Editing a helical minibinder against a plant kinase domain

The binder covers a largely helical surface of a serine-threonine/tyrosine-protein kinase catalytic domain-containing protein from Oryzeae, the rice tribe. The patch has a nonpolar center bordered by charged side chains and loops. All structures and binding outcomes here are computational estimates, and none has been measured.

Target sequence: MKGHLTAKADVFAFGVVTLETVAGRLNTDNSLEESKIYLLEWVWSLYEKKQVLGIVDPRLKAFNPKEAMRVIHVALLCTQGSPHQ

Starting binder, 74 residues in three helices: MKKEEEEMIEAQNAFINFIKETQDMTDEIAEKGGLDEEEYAYLFVAMVKELIKKNPSLRALLKKLQEFMKELNQ

Predicted complex (target, then binder):
Amino acid sequence: MKGHLTAKADVFAFGVVTLETVAGRLNTDNSLEESKIYLLEWVWSLYEKKQVLGIVDPRLKAFNPKEAMRVIHVALLCTQGSPHQ
Amino acid sequence: MKKEEEEMIEAQNAFINFIKETQDMTDEIAEKGGLDEEEYAYLFVAMVKELIKKNPSLRALLKKLQEFMKELNQ
């Protein structure tokens, strides 16, 4: 019954929602190639390669690179600790 | 017509603008308080939740985004 466990779950969930919105897809999409099925794994792999802007929904024409990086960064911070597996 | 696609893009942009504004507010507090990254993330989400609580249109926006995302998955 620790409030921080509930808060951690809320933080993680919001991070995922943010990434889904930026990418224009759900966190899980089994119709995609295997490396992209799980959005969070794909985002982290691209972040490591400094290519994370590749997740941005191409329909978002006004979303400049600096703003996109900033939004993706806070979302990844939110997802760093999973409340459960 | 591409009505559904335009509505999704508008909702995505509105959400992103909301995130950017909330980040600006959070940055100001976090700089003054010397927050680490974990503390920043907690503060950021706390501010998001407070704003959503006070603004029914933000709640509606989140519901609309969720609906659009489910339609993408079939």

Each variant is made from, and compared with, the template, meaning the best design so far.

1. What does K20L do in the binder's first helix? The modelled interface improves. Lys20 formed a salt bridge with target Glu67, whereas leucine rests against both Glu67 and Val71. The added nonpolar contact seems to outweigh the lost charge pair, and this variant becomes the template.

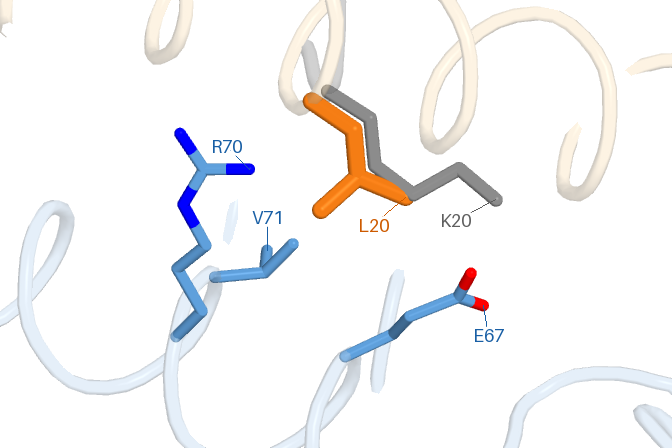
K20L beside target Glu67, Arg70 and Val71, with the old side chain gray, the new one orange and target residues blue. In every panel, a dashed line is a polar contact in that particular model; the description keeps to bonds found in a majority of the models.

2. How do M8D and M69S fare together? Computed binding goes down. Met8, in the first helix, lay against target Gly24, and Met69, in the third, against target Glu20 and Leu26. Neither short, polar replacement keeps a steady contact, and binder Asn73 loses target Leu26. Lost packing is the likely cost, though the edits cannot be separated.

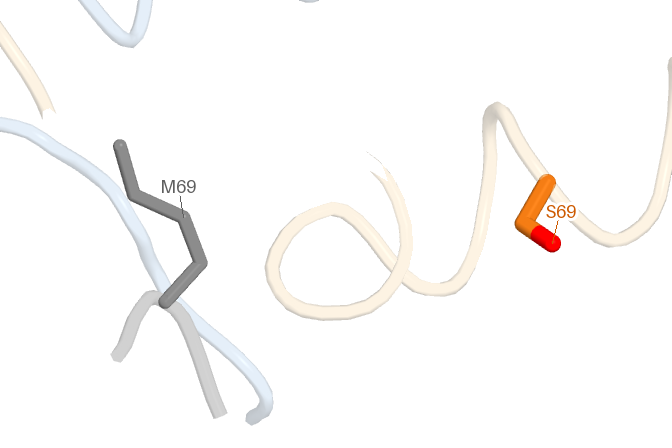
M69S, with the old binder laid onto the new pose and no target residue close enough to draw.

3. What happens when F15K is paired with A41V in the second helix? The variant ranks far worse, and the binder shifts on the target. Phe15 covered target Phe14, Thr18 and Thr21, but lysine retains only Thr21. Val41 adds target Val11 to alanine's contacts with Leu77 and Cys78. A charge near the nonpolar center, crowding by valine, or both could be responsible.

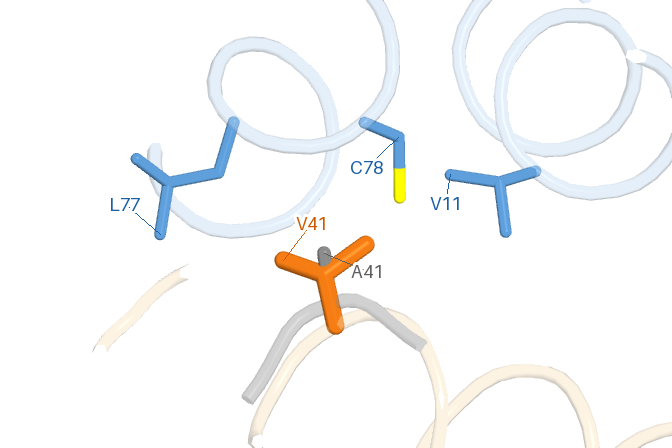
A41V with target Val11, Leu77 and Cys78.

4. What about F15T with D24S, both in the first helix? Computed binding is about the same, so the template stays. Thr15 keeps only target Thr21, and Ser24 merely grazes target Arg70, Asp24's salt-bridge partner. Binder Ile16 and Ile19 pick up target Thr21 and Thr18, respectively, which may compensate. Losing the ring alone therefore seems unlikely to explain the previous result.

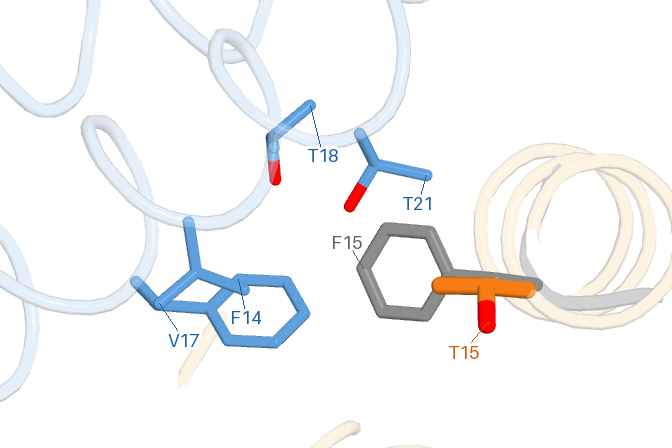
F15T with target Phe14, Val17, Thr18 and Thr21.

5. Where do I19T and D24R leave the design? It is predicted to bind worse. Ile19 touched target Phe14 and Val71, and threonine reaches only Val71. Arg24 finds no steady partner, putting a positive charge where aspartate paired with target Arg70. Binder Glu5 also loses a salt bridge to target Arg59. Thinner packing and charge repulsion are both plausible causes.

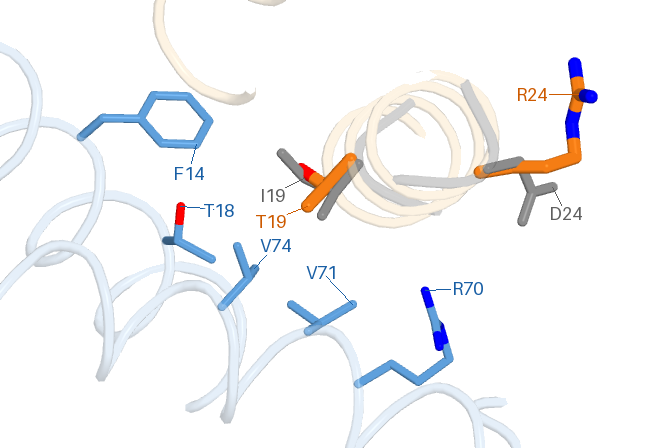
I19T and D24R with target Phe14, Arg70 and Val71.

6. What follows from E37T and V45A in the second helix? The modelled interface deteriorates. Thr37 hardly reaches target Leu77, on which Glu37 rested, and Ala45 keeps target Val11 but loses Phe14. The bridge from binder Glu5 to target Arg59 also goes. The shorter side chains probably leave gaps, though neither is tested alone.

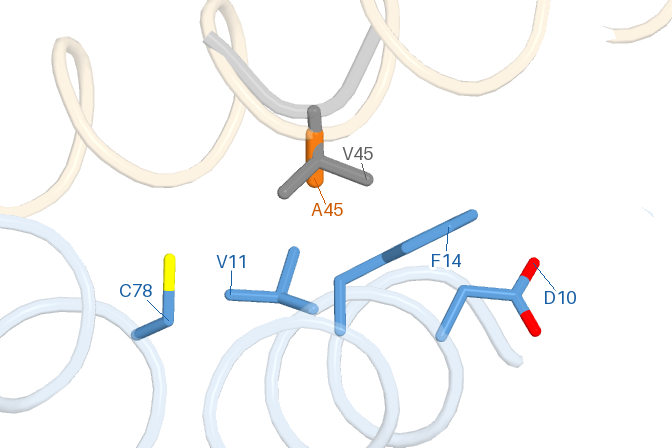
V45A with target Asp10, Val11, Phe14 and Cys78.

7. Does K53R, in the second helix, make a difference? The variant ranks about level with the template and is not kept. Neither lysine nor arginine steadily touches the target here, and the charge is preserved.

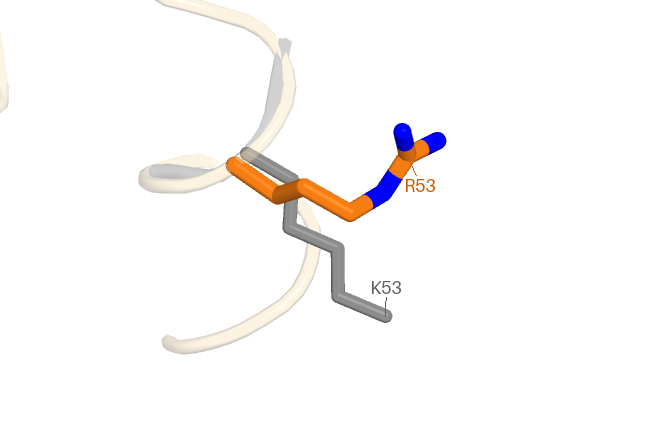
K53R, with no target residue near enough to draw.

8. How does L20I combine with Y40F in the second helix? Computed binding barely moves, and the template stands. Ile20 adds target Arg70 to leucine's contacts with Glu67 and Val71. Phe40 lies on target Val74 as tyrosine did. Elsewhere gains and losses may cancel: binder Ile9 gains target Leu60, for example, while binder Ala41 loses target Leu77.

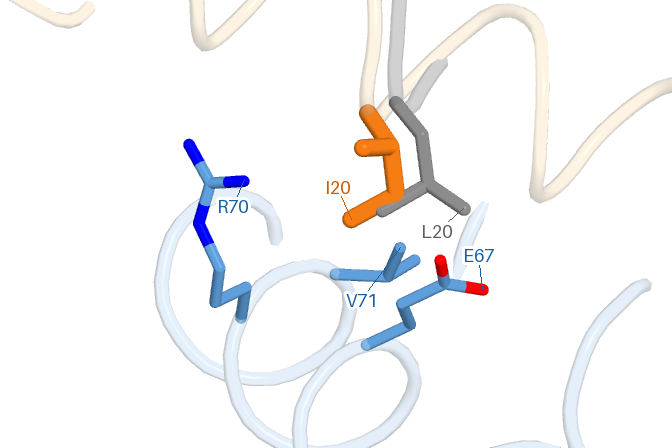
L20I with target Glu67, Arg70 and Val71.

9. And L20I with N73G, near the end of the third helix? This pair is computed to be favorable, and both edits enter the template. Ile20 again spans target Glu67, Arg70 and Val71, while Gly73 only brushes target Leu26, on which asparagine rested. Binder Ile9 gains target Leu60, and binder Ile16 loses target Phe63. The contacts do not clearly explain why this pairing outperforms the previous one.

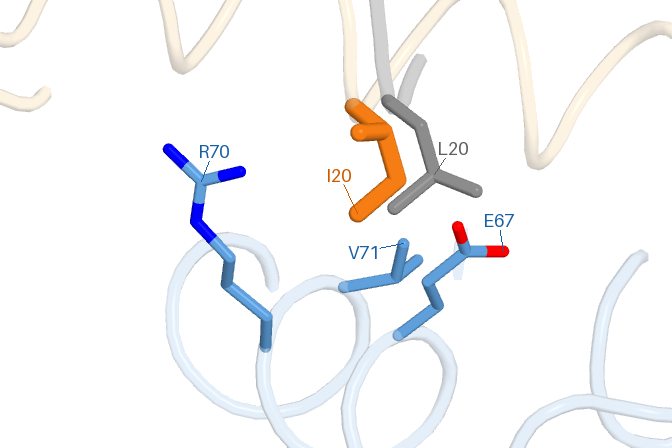
L20I against target Glu67, Arg70 and Val71.

10. What comes of F44Y and V45T in the second helix? The variant is predicted to bind far worse. Tyr44 retains phenylalanine's contacts with target Phe14, Val74 and Cys78, while Thr45 keeps target Val11 but loses Phe14. Each edit brings a hydroxyl into the nonpolar center, where shedding water is probably costly. Their separate shares are unknown.

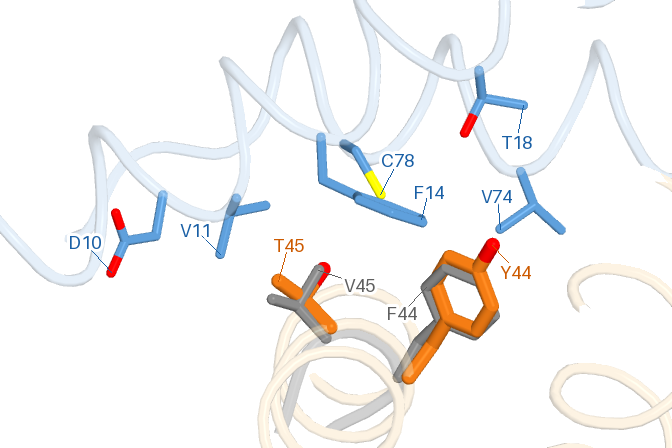
F44Y and V45T with target Val11, Phe14, Val74 and Cys78.

11. What is the effect of V48M, one turn further along? It ranks worse. Methionine touches target Phe14 just as valine did, but binder Phe15 loses target Phe14 and Thr18. The longer side chain may disturb the fit of its neighbors.

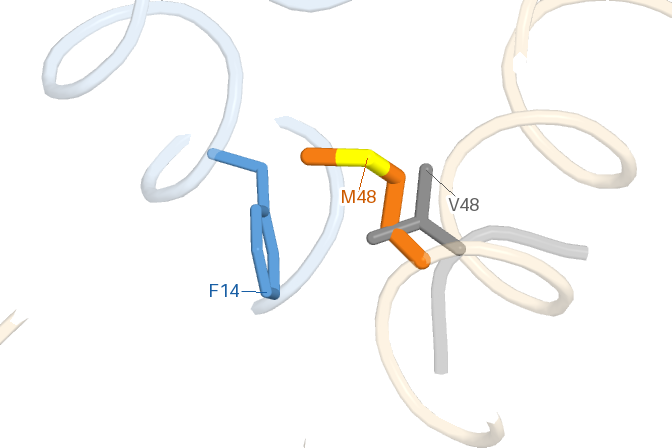
V48M beside target Phe14.

12. How does K53R behave on the current template? Computed binding is again essentially unchanged, and the edit is left out. Both side chains remain without a steady target contact.

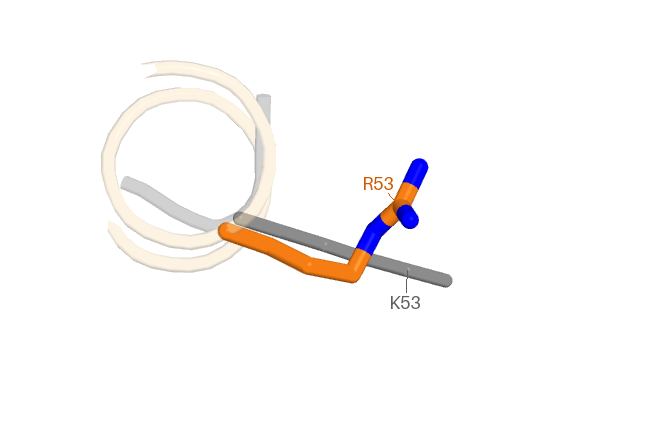
K53R, with no target residue within drawing range.

13. What if Q23I, in the first helix, accompanies K53R? The modelled interface holds about steady, so neither is adopted. Gln23 hydrogen-bonded to the backbone of target Arg70 and lay against Arg70 and Val74. Isoleucine loses that bond but adds target Val71, apparently an even trade. Arg53 still has no steady partner.

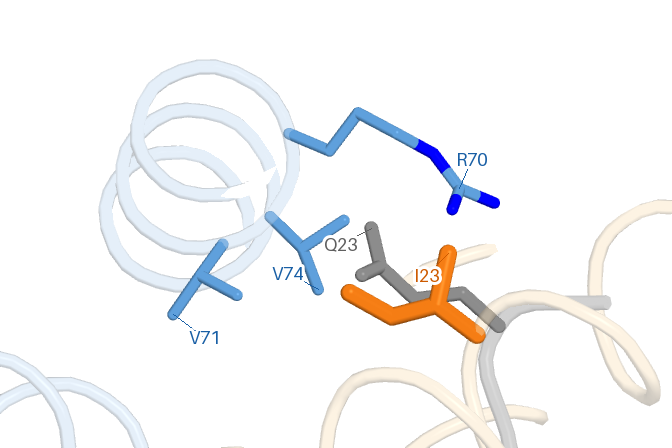
Q23I with target Arg70, Val71 and Val74.

14. How do Q12I in the first helix and L72Y in the third work out? They are computed to be unfavorable. Ile12 keeps contact with target Thr21 and Leu60 but cannot make glutamine's hydrogen bonds to Asp57 and the Thr21 backbone. Tyr72 reaches target Arg59, whereas leucine skimmed target Gly24, Arg25 and Leu26. The lost bonds are a likely cause, although tyrosine may contribute.

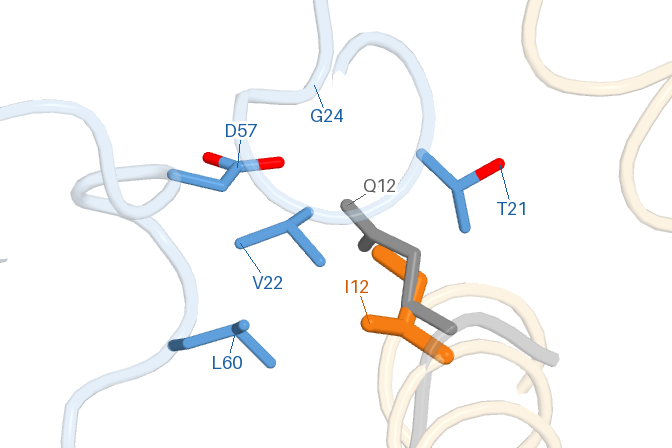
Q12I with target Thr21, Asp57 and Leu60.

15. What does G73Q change? The variant ranks about the same, and glycine stays. Glutamine restores packing against target Leu26 to no evident benefit, suggesting that neither this contact nor glycine itself is essential.

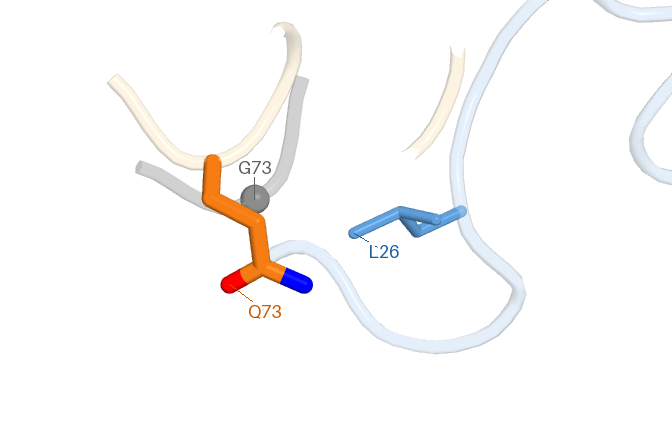
G73Q beside target Leu26.

16. How does the first helix take Q23F? Computed binding goes down. Like isoleucine, phenylalanine touches target Arg70, Val71 and Val74 without glutamine's backbone hydrogen bond. Here, however, binder Asp24 also loses its salt bridge to target Arg70. Since D24S was tolerated alongside F15T, the ring's bulk may matter more than that bridge.

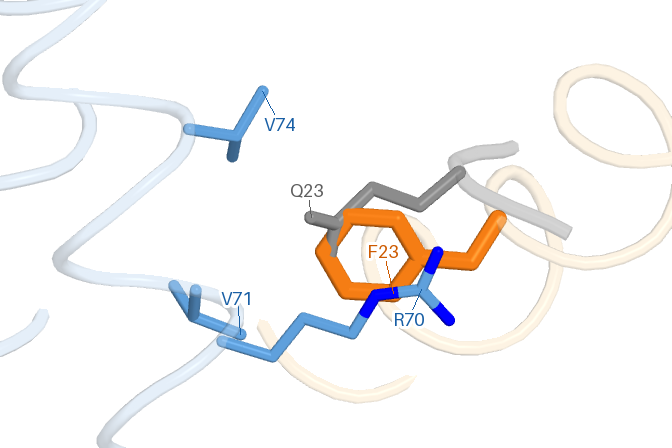
Q23F with target Arg70, Val71 and Val74.

17. What results from L65Y in the third helix? The modelled interface deteriorates sharply. Tyrosine keeps leucine's contact with target Thr21 and even adds a hydrogen bond to it. Binder Phe15 loses target Thr18, and binder Ile20 loses target Arg70. The ring may fit poorly, but these changes do not fully explain so large a drop.

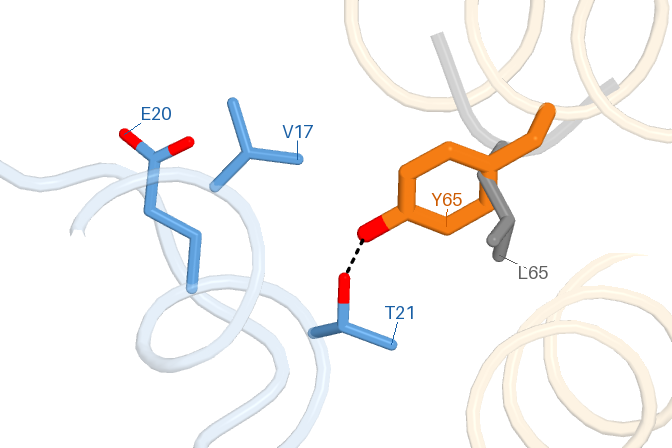
L65Y with target Val17, Glu20 and Thr21.

18. What do N13F and Q23I do together in the first helix? Predicted binding stays about level, and the template is retained. Asn13 scarcely met target Leu60, whereas phenylalanine covers target Leu60, Ala62 and Phe63. Ile23 again exchanges a hydrogen bond for contact with target Val71. Binder Ile9 loses target Leu60, and the broader coverage brings no clear net gain.

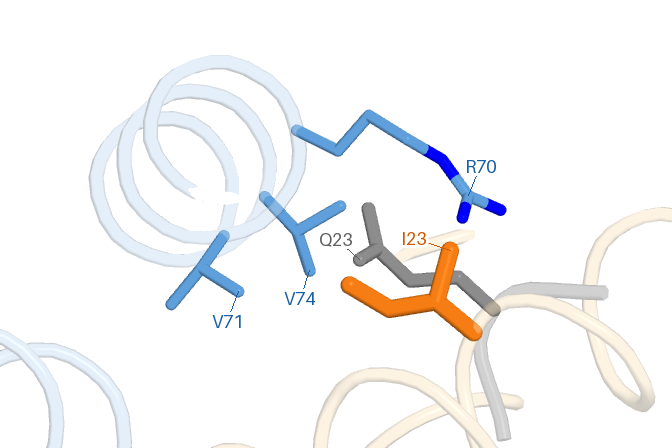
Q23I against target Arg70, Val71 and Val74.

The best design is variant 9, which differs from the start by K20I and N73G. It ranks far better than the starting binder, and its interface is predicted with confidence.

Final sequence: MKKEEEEMIEAQNAFINFIIETQDMTDEIAEKGGLDEEEYAYLFVAMVKELIKKNPSLRALLKKLQEFMKELGQ

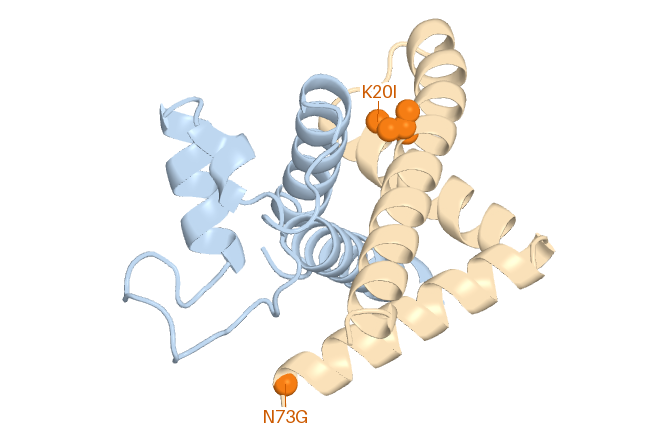
The final complex, with the target pale blue, the binder pale orange and side chains that differ from the start as orange spheres.

The predictions favor close-fitting nonpolar side chains over target Val11, Phe14, Val71, Val74 and Cys78, supplied by binder Ile19, Phe44, Val45 and Val48. They also favor leucine or isoleucine over lysine at binder position 20, beside target Val71, and leucine over tyrosine at 65, against target Thr21. Around this center, they support keeping binder Gln12 for its hydrogen bonds and Met69 for its packing, though both were edited only in pairs. Binder Asp24 and Asp27 complement target Arg70, and binder Lys49 pairs with target Asp10, but the Asp24 bridge appears dispensable and the other two are untested.

There is some latitude in the models at binder positions 13, 53 and 73, and for threonine at 15 or isoleucine at 23. The predictions argue against phenylalanine at 23, methionine at 48 and tyrosine at 65. Less certainly, because the evidence comes from paired edits, they discourage positive charge at 15 or 24, hydroxyls at 19, 44 or 45, and a smaller side chain at 45.